# Side-chain edits in a minibinder against an integrase domain protein

The target is an integrase catalytic domain-containing protein from Trichonephila clavata, and the sequence used may be a single domain of it. Its site is largely helical, with an aromatic and aliphatic patch and a stretch rich in acidic residues. The starting design, a 66-residue minibinder, meets these surfaces with a helix and three strands.

Target sequence: MSKEILFVLNRKRGSVKAQLTRIKNFVNNLDEKDKIKLESKMDTLKSLRIKLSDIRNEYYKVMVKDSDLESLELEILDLEDDCEGIQVRIKNIISKIDLKNNDVTSCGNNFNNIKLPRFNGSYHDWFNFKEQFISLIGSKNSLTDSQKLYYLKSTLTGIAKDIITVDDSYTSLFECLKKKGLRTRN

Starting binder sequence: MSRREELRQAADFLFDILFELFGLDERDFEFRELFSERRGRLYFIKYARRGDEFIRIRLSAYLYDN

Predicted starting complex, target first:
Amino acid sequence: MSKEILFVLNRKRGSVKAQLTRIKNFVNNLDEKDKIKLESKMDTLKSLRIKLSDIRNEYYKVMVKDSDLESLELEILDLEDDCEGIQVRIKNIISKIDLKNNDVTSCGNNFNNIKLPRFNGSYHDWFNFKEQFISLIGSKNSLTDSQKLYYLKSTLTGIAKDIITVDDSYTSLFECLKKKGLRTRN
Amino acid sequence: MSRREELRQAADFLFDILFELFGLDERDFEFRELFSERRGRLYFIKYARRGDEFIRIRLSAYLYDN
């Protein structure tokens, strides 16, 4: 029965909220910053984001009314925002620890040369970008679907700081694309 | 162009790219969208549904330039 499934899902969501509250309290009351403990909390937060995405997807399977889905999205948004806020706080603390210890790590990105138009509302600029991206990245058989999604997200993140943030949606999309790999096309 | 229109257009562009990149047909999906204003940010959630399959994009922007 869908009511029984909803009860289980509501309890799982409440567990995520409780865990976020405990991590928030940990960060708020931390007098001595232990990088290993902070990195452990970051790993927990990553797991909670995946769990929240799984919970959201299960809600979608059992909810049919648009008003119920809207209320769910608002509650999920609150948890996603809390999780992201805590992650930013922890990243800032770790960055300060690394700066104090002169422990800086960086990675190169081979496709940073793809020039994307600034998002200014012009559909023409997006059309030209789409054609370039599909030609350069989409047609490459040497790239996995995950790699193609990474490049798409990184190019958008690097361009639109103040107006548009593409967040976490690639996890749900990645699961859908895995299922597509098992299906025939029209 | 309003912030709402900017977010909707960006989401539409992202779905257009994703559907072409992975060979998905927009006609197979039902689309839903939601705006929410929270803590000085405007959020836009758009998702595409095909049975048990969901593709969700969440975008946000600051309501004010500071």

All structures and binding changes described here are computed, not measured in the laboratory. Each step edits the binder and is compared with the running best, and only improvements are carried forward.

## p.Leu7Thr/p.Arg49Tyr

Computed binding goes down with p.Leu7Thr/p.Arg49Tyr. Originally, binder Leu7 rests against target Ile164, and binder Arg49 hydrogen-bonds to the backbone of target Tyr60. The edited binder cannot be placed reliably. Either the smaller, more polar threonine or the loss of arginine could be responsible.

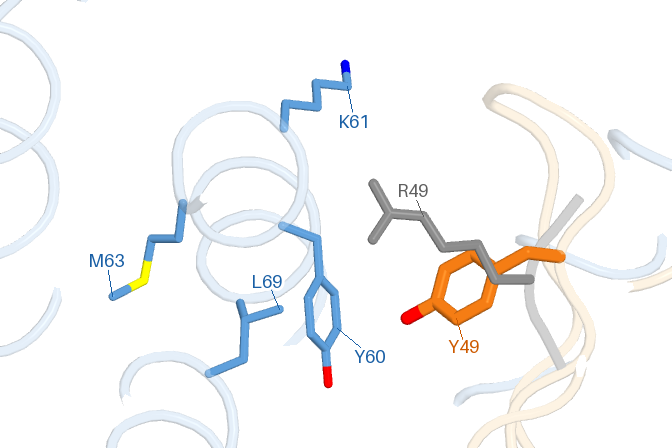
The p.Arg49Tyr edit, with the old side chain in gray, the new one in orange, and target Tyr60, Lys61, Met63 and Leu69 in blue. Each close-up shows one of several predicted models, with close polar atoms joined by dashes; the discussion ignores those that don't recur across predictions.

## p.Phe13Met

The edit p.Phe13Met is predicted to be deleterious. Phe13, on the binder helix, lies against target Tyr123 and Trp126, and the variant has no dependable pose. In this background, a flexible methionine may be a poor substitute for a flat ring among aromatic neighbours.

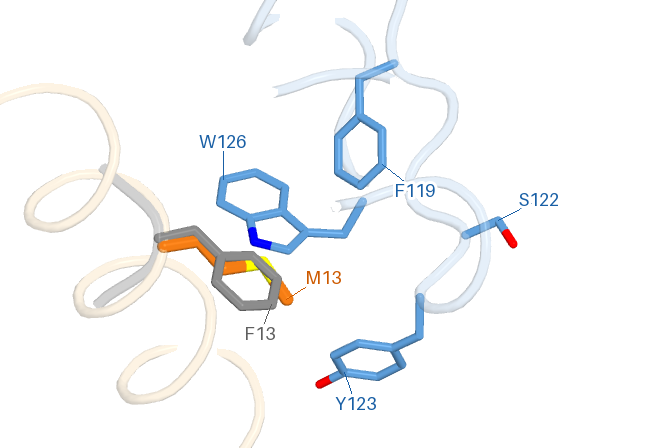
The p.Phe13Met edit beside target Phe119, Tyr123 and Trp126.

## p.Gln9Asn

Computed binding is essentially unchanged by p.Gln9Asn, which is not kept. Either amide at this binder helix position only grazes target Tyr123, which probably explains the tolerance. Binder Phe13 loses its contact with that tyrosine at no evident cost.

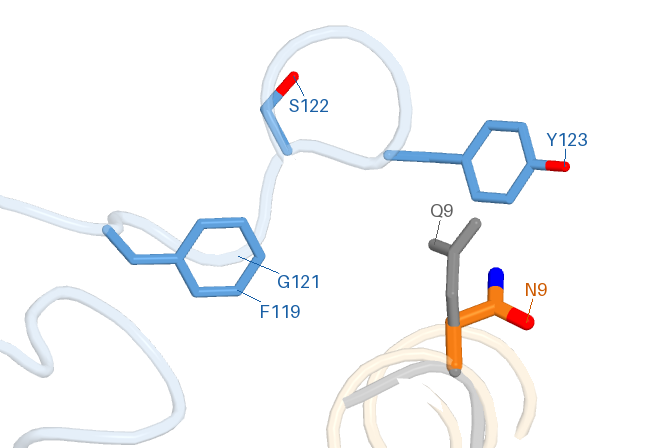
The p.Gln9Asn edit near target Phe119, Ser122 and Tyr123.

## p.Phe22Asp/p.Leu24Asp/p.Arg56Asn

The modelled interaction gets much weaker with p.Phe22Asp/p.Leu24Asp/p.Arg56Asn. Beforehand, binder Phe22 contacts target Asp145, Leu149 and Leu177, while binder Leu24 has no steady partner. Arg56, on the binder's third strand, forms salt bridges with target Glu73 and Glu80. No reliable pose remains, plausibly because hydrophobic packing and charge pairing are removed together.

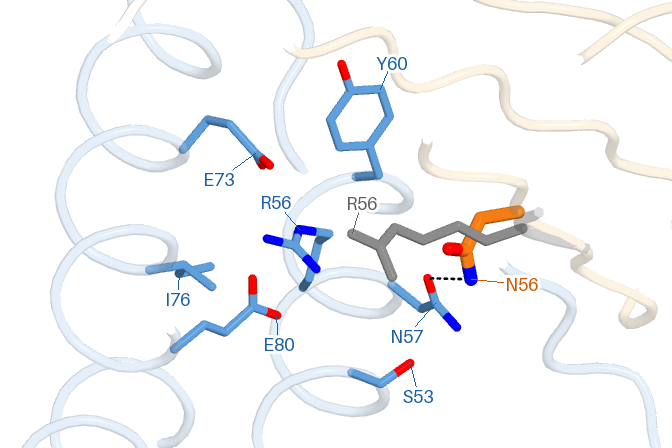
The p.Arg56Asn edit among target Arg56, Tyr60, Glu73 and Glu80.

## p.Phe13Met/p.Ile17Leu/p.Lys46Phe

Together, p.Phe13Met/p.Ile17Leu/p.Lys46Phe lower computed binding. In the running best, binder Ile17 sits one helical turn from Phe13 and touches target Phe129, Lys130 and Leu152. Lys46, on the binder's second strand, makes no lasting target contact. The variant's placement is uncertain, so its contacts cannot show which edit is at fault.

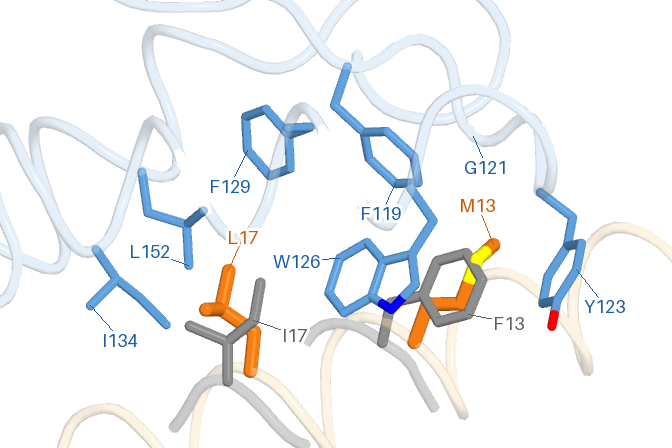
The p.Phe13Met/p.Ile17Leu edits with target Tyr123, Trp126, Phe129 and Leu152.

## p.Phe13Met/p.Ile17Leu/p.Glu30Arg

Computed binding goes up with p.Phe13Met/p.Ile17Leu/p.Glu30Arg, and this design becomes the running best. Binder Met13 keeps the contacts with target Tyr123 and Trp126 and adds target Phe119. Binder Leu17 lies against target Trp126, Phe133, Ile134 and Leu152. In a binder loop, Arg30 forms a salt bridge with target Asp66, where glutamate had no partner.

The same helix edits fared poorly alongside p.Lys46Phe. The difference may come from presenting a positive charge to an acidic surface, from retaining binder Lys46, or from both.

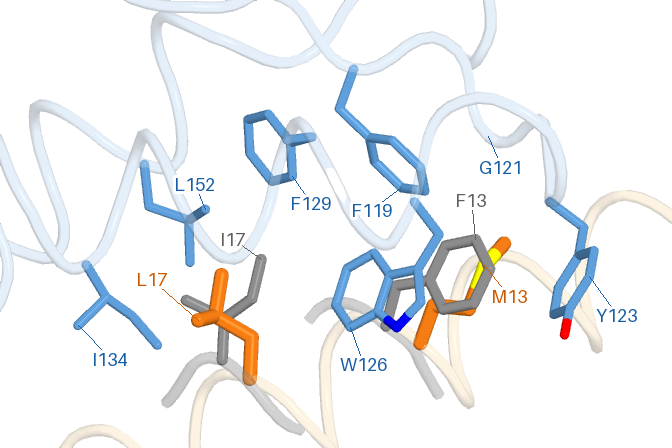
The p.Phe13Met/p.Ile17Leu edits facing target Phe119, Trp126, Ile134 and Leu152.

## p.Arg56Asp

The edit p.Arg56Asp is predicted to be strongly deleterious. Binder Arg56 pairs with target Glu73 and Glu80, although it also lies near the target's own Arg56. With aspartate, the binder has no trustworthy pose. Attraction to the glutamates appears to matter more than repulsion between the arginines.

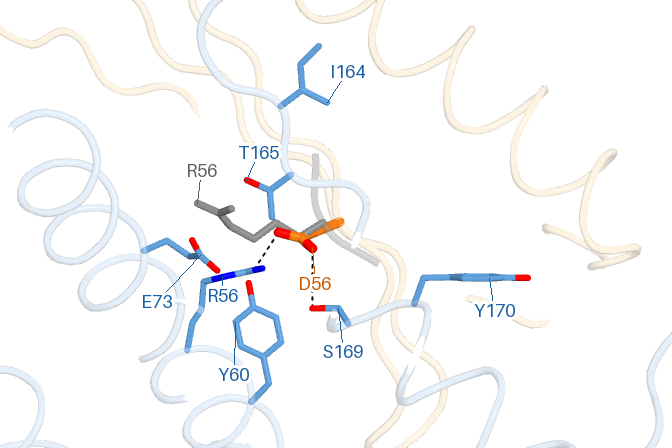
The p.Arg56Asp edit near target Arg56, Tyr60 and Glu73.

## p.Leu24Thr/p.Glu26Gln/p.Arg58Lys

With p.Leu24Thr/p.Glu26Gln/p.Arg58Lys, the modelled interaction gets weaker. Binder loop positions 24 and 26 have little or no target contact in either form. On the binder's third strand, Arg58 bridges to target Glu80 and Glu84. Lysine still touches target Leu77 but pairs only with target Glu80. Arginine's broader charged group may span the acids better, though that edit is not isolated.

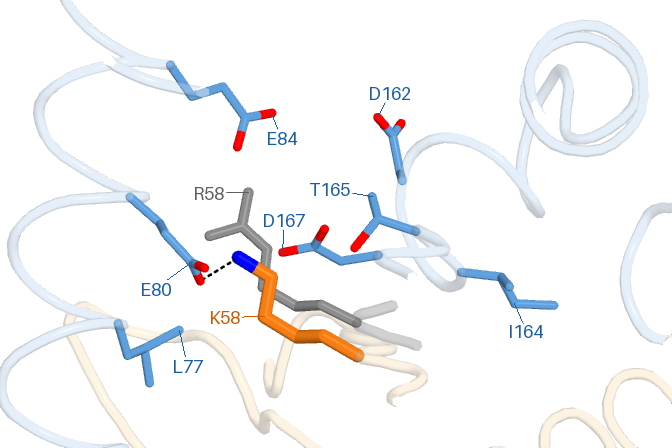
The p.Arg58Lys edit beside target Leu77, Glu80 and Glu84.

## p.Glu26Arg/p.Arg30Glu

The charge swap p.Glu26Arg/p.Arg30Glu sends computed binding down. Binder position 30 loses its salt bridge with target Asp66, and the new binder Arg26 finds no steady partner. Because net charge is unchanged, the result suggests that the location of the positive charge within this loop matters.

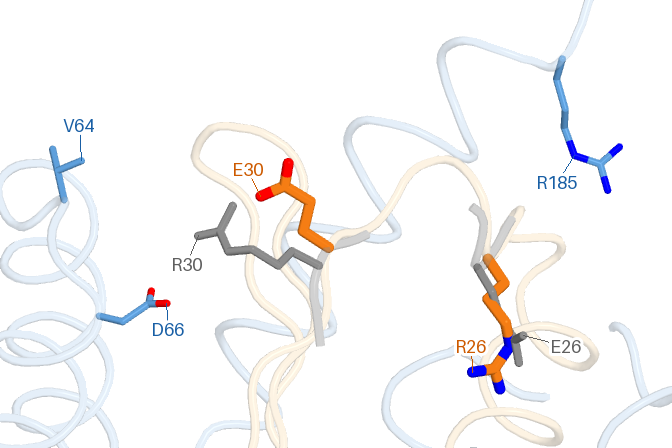
The p.Glu26Arg/p.Arg30Glu edits with target Val64, Asp66 and Arg185.

## p.Asp16Tyr/p.Glu20Leu/p.Arg56Tyr

Computed binding falls sharply with p.Asp16Tyr/p.Glu20Leu/p.Arg56Tyr. In the running best, binder Asp16 and Glu20 both pair with target Lys130, while binder Arg56 pairs with target Glu73 and Glu80. The uncharged replacements cannot form these salt bridges, which may be why no reliable pose emerges. Their individual effects cannot be separated.

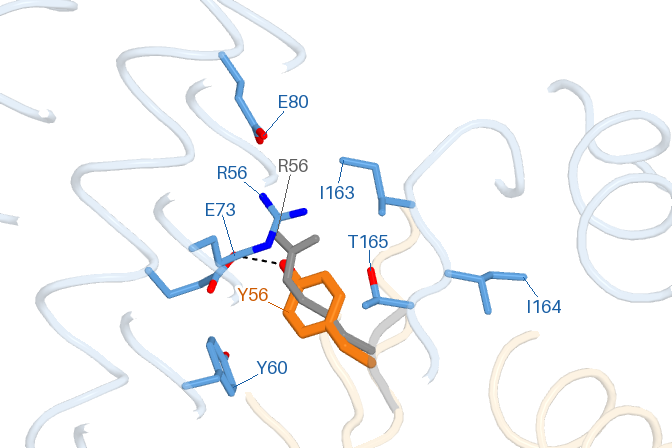
The p.Arg56Tyr edit among target Arg56, Tyr60, Glu73 and Glu80.

## p.Glu20Lys

The charge reversal p.Glu20Lys is predicted to be deleterious. Binder Glu20 forms a salt bridge with target Lys130 and leans on target Ile134. Lysine loses both contacts and puts a positive charge next to target Lys130, so attraction probably gives way to repulsion.

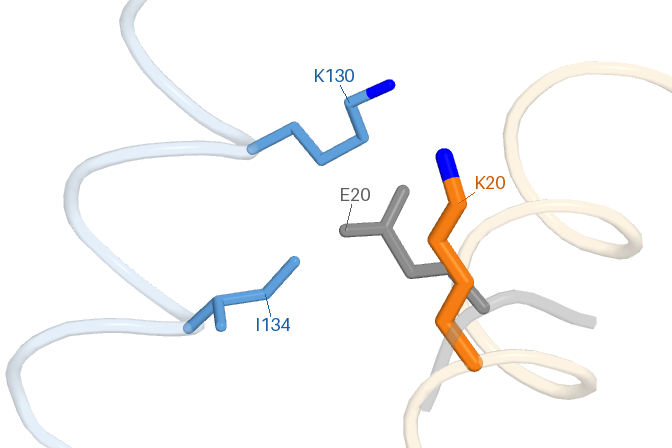
The p.Glu20Lys edit next to target Lys130 and Ile134.

## p.Asp28Glu/p.Ser36Asn

The modelled interaction gets stronger with p.Asp28Glu/p.Ser36Asn, and both edits are carried forward. On the binder's first strand, Ser36 only brushes target Leu74 and Leu77, whereas the longer asparagine hydrogen-bonds to target Asp78. Binder loop residue 28, previously without a partner, now just reaches target Leu182.

The binder also shifts: its Arg3 gains contacts with target Ile159 and Asp162, while its Arg30 loses the bridge to target Asp66. The new hydrogen bond may contribute, but neither edit can take sole credit.

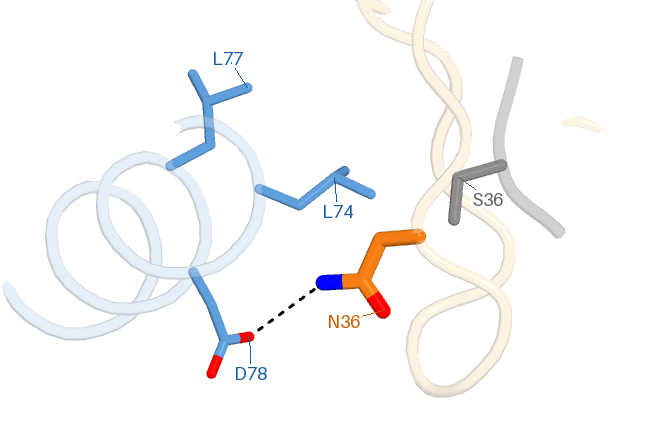
The p.Ser36Asn edit beside target Leu74, Leu77 and Asp78.

## p.Leu24Phe

The edit p.Leu24Phe is predicted to be neutral and is not retained. Binder Leu24 touches target Leu177 and Arg183, while phenylalanine touches target Leu177 and Leu182. Binder Phe22 also loses its contacts with target Arg183. The larger side chain seems to trade contacts without a net gain.

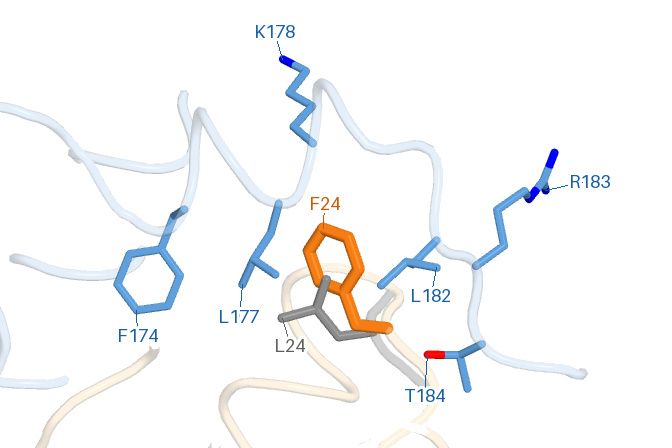
The p.Leu24Phe edit near target Leu177, Leu182 and Arg183.

## p.Arg3Gln

Computed binding stays about level with p.Arg3Gln, so the running best stands. Binder Arg3 rests on target Ile159 and pairs with target Asp162, and glutamine keeps neither contact. This salt bridge near the start of the helix apparently contributes little.

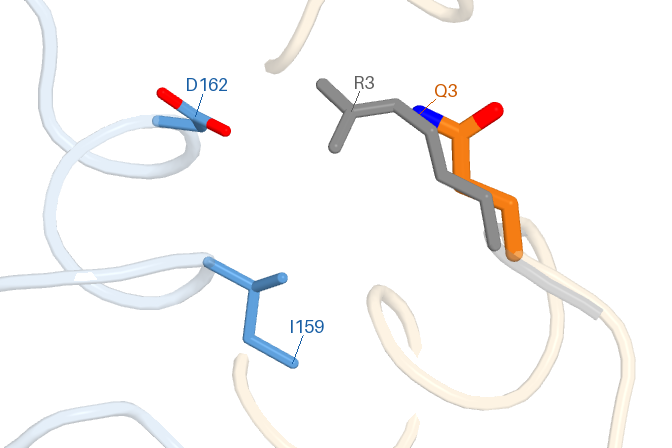
The p.Arg3Gln edit with target Ile159 and Asp162.

## p.Glu6Arg

Computed binding rises sharply with p.Glu6Arg, giving a new running best. Binder residue 6 touches target Ile159 both before and after, so its own contacts do not explain the gain. The pose changes, however: binder Leu14 gains target Ala160 and Ile164, and binder Leu18 gains target Phe174, while some other packing is lost. Reversing the charge may favor an arrangement that seats the helix's hydrophobic face better.

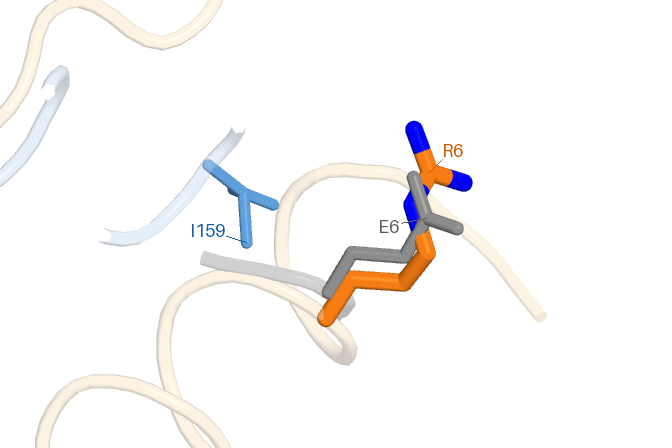
The p.Glu6Arg edit beside target Ile159.

## p.Met13Tyr/p.Arg39Asn/p.Arg49Asp

The combination p.Met13Tyr/p.Arg39Asn/p.Arg49Asp is predicted to be strongly deleterious. Binder Tyr13 keeps target Tyr123 and Trp126 but lacks methionine's contacts with target Phe119 and Ser122. Binder loop residue Arg39 bridges to target Asp78, Asp81 and Asp82, whereas asparagine scarcely reaches target Asp81. Binder Asp49 gains a hydrogen bond to target Tyr60, and the pose moves. Losing the charge match with the aspartate cluster is a plausible cost, but no edit is isolated.

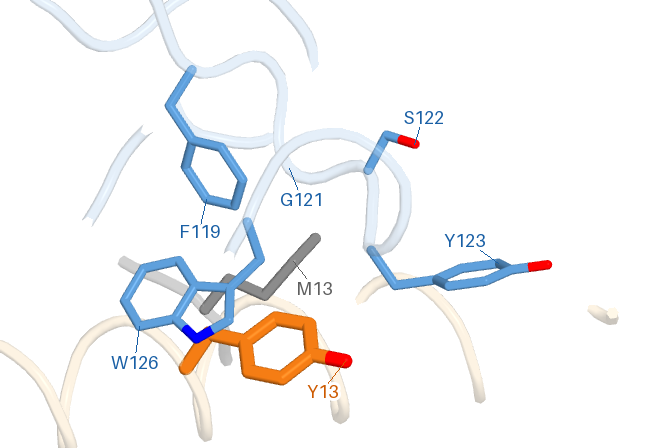
The p.Met13Tyr edit among target Phe119, Ser122, Tyr123 and Trp126.

## p.Arg30Met/p.Arg56Leu

The modelled interaction gets far weaker with p.Arg30Met/p.Arg56Leu. In the running best, binder Arg30 again pairs with target Asp66, and binder Arg56 pairs with target Glu73 and Glu175. After the edits, the binder shifts, methionine has no steady partner, and leucine touches only target Arg56. Nonpolar side chains seem unable to replace the charges at one or both positions.

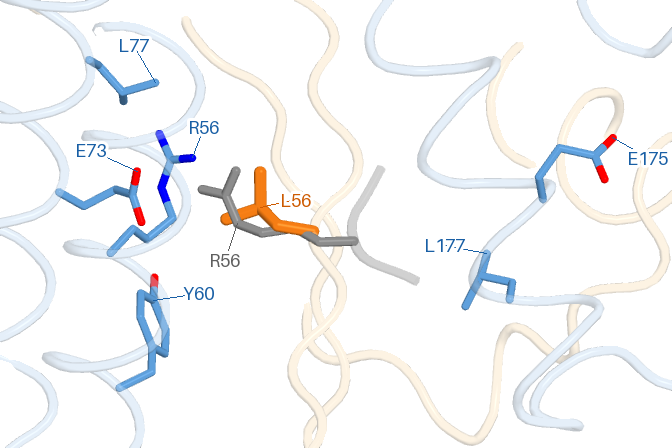
The p.Arg56Leu edit near target Arg56, Glu73, Glu175 and Leu177.

## The resulting design

The overall best carries p.Glu6Arg/p.Phe13Met/p.Ile17Leu/p.Asp28Glu/p.Glu30Arg/p.Ser36Asn. Its computed binding is far above that of the start, and its interface is predicted with confidence.

Final binder sequence: MSRRERLRQAADMLFDLLFELFGLDEREFRFRELFNERRGRLYFIKYARRGDEFIRIRLSAYLYDN

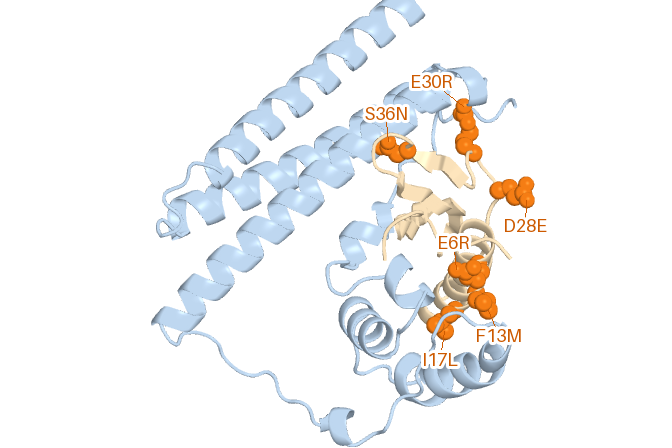
The whole final complex, with the target in pale blue, the binder in pale orange, and side chains that differ from the start as orange spheres.

## What the predictions favor

The predictions favor a binder helix with a hydrophobic face, here Met13, Leu14, Leu17, Leu18, Leu21 and Phe22, covering target residues that include Phe119, Trp126, Phe133 and Phe174. Methionine at binder position 13 depends on context, since alone it lowers computed binding. The helix also does better with arginine than glutamate at position 6, and with an acid at position 20, which joins binder Asp16 opposite target Lys130.

On the binder's strands and loops, the predictions favor arginine facing the target's acids: position 30 at Asp66, 39 at the cluster around Asp81, 56 at Glu73 and Glu175, and 58 at Glu84. Binder Asn36 adds a hydrogen bond to target Asp78, and the third strand makes backbone hydrogen bonds with the target around Glu175. Apart from position 56, these preferences rest on combined edits.

The predictions argue against replacing binder Arg56, since every variant lacking it shows much weaker modelled binding, and against placing a positive charge beside target Lys130. With less certainty, they disfavor an acid in place of binder Phe22 and the removal of the other arginines that face the target's acidic stretch.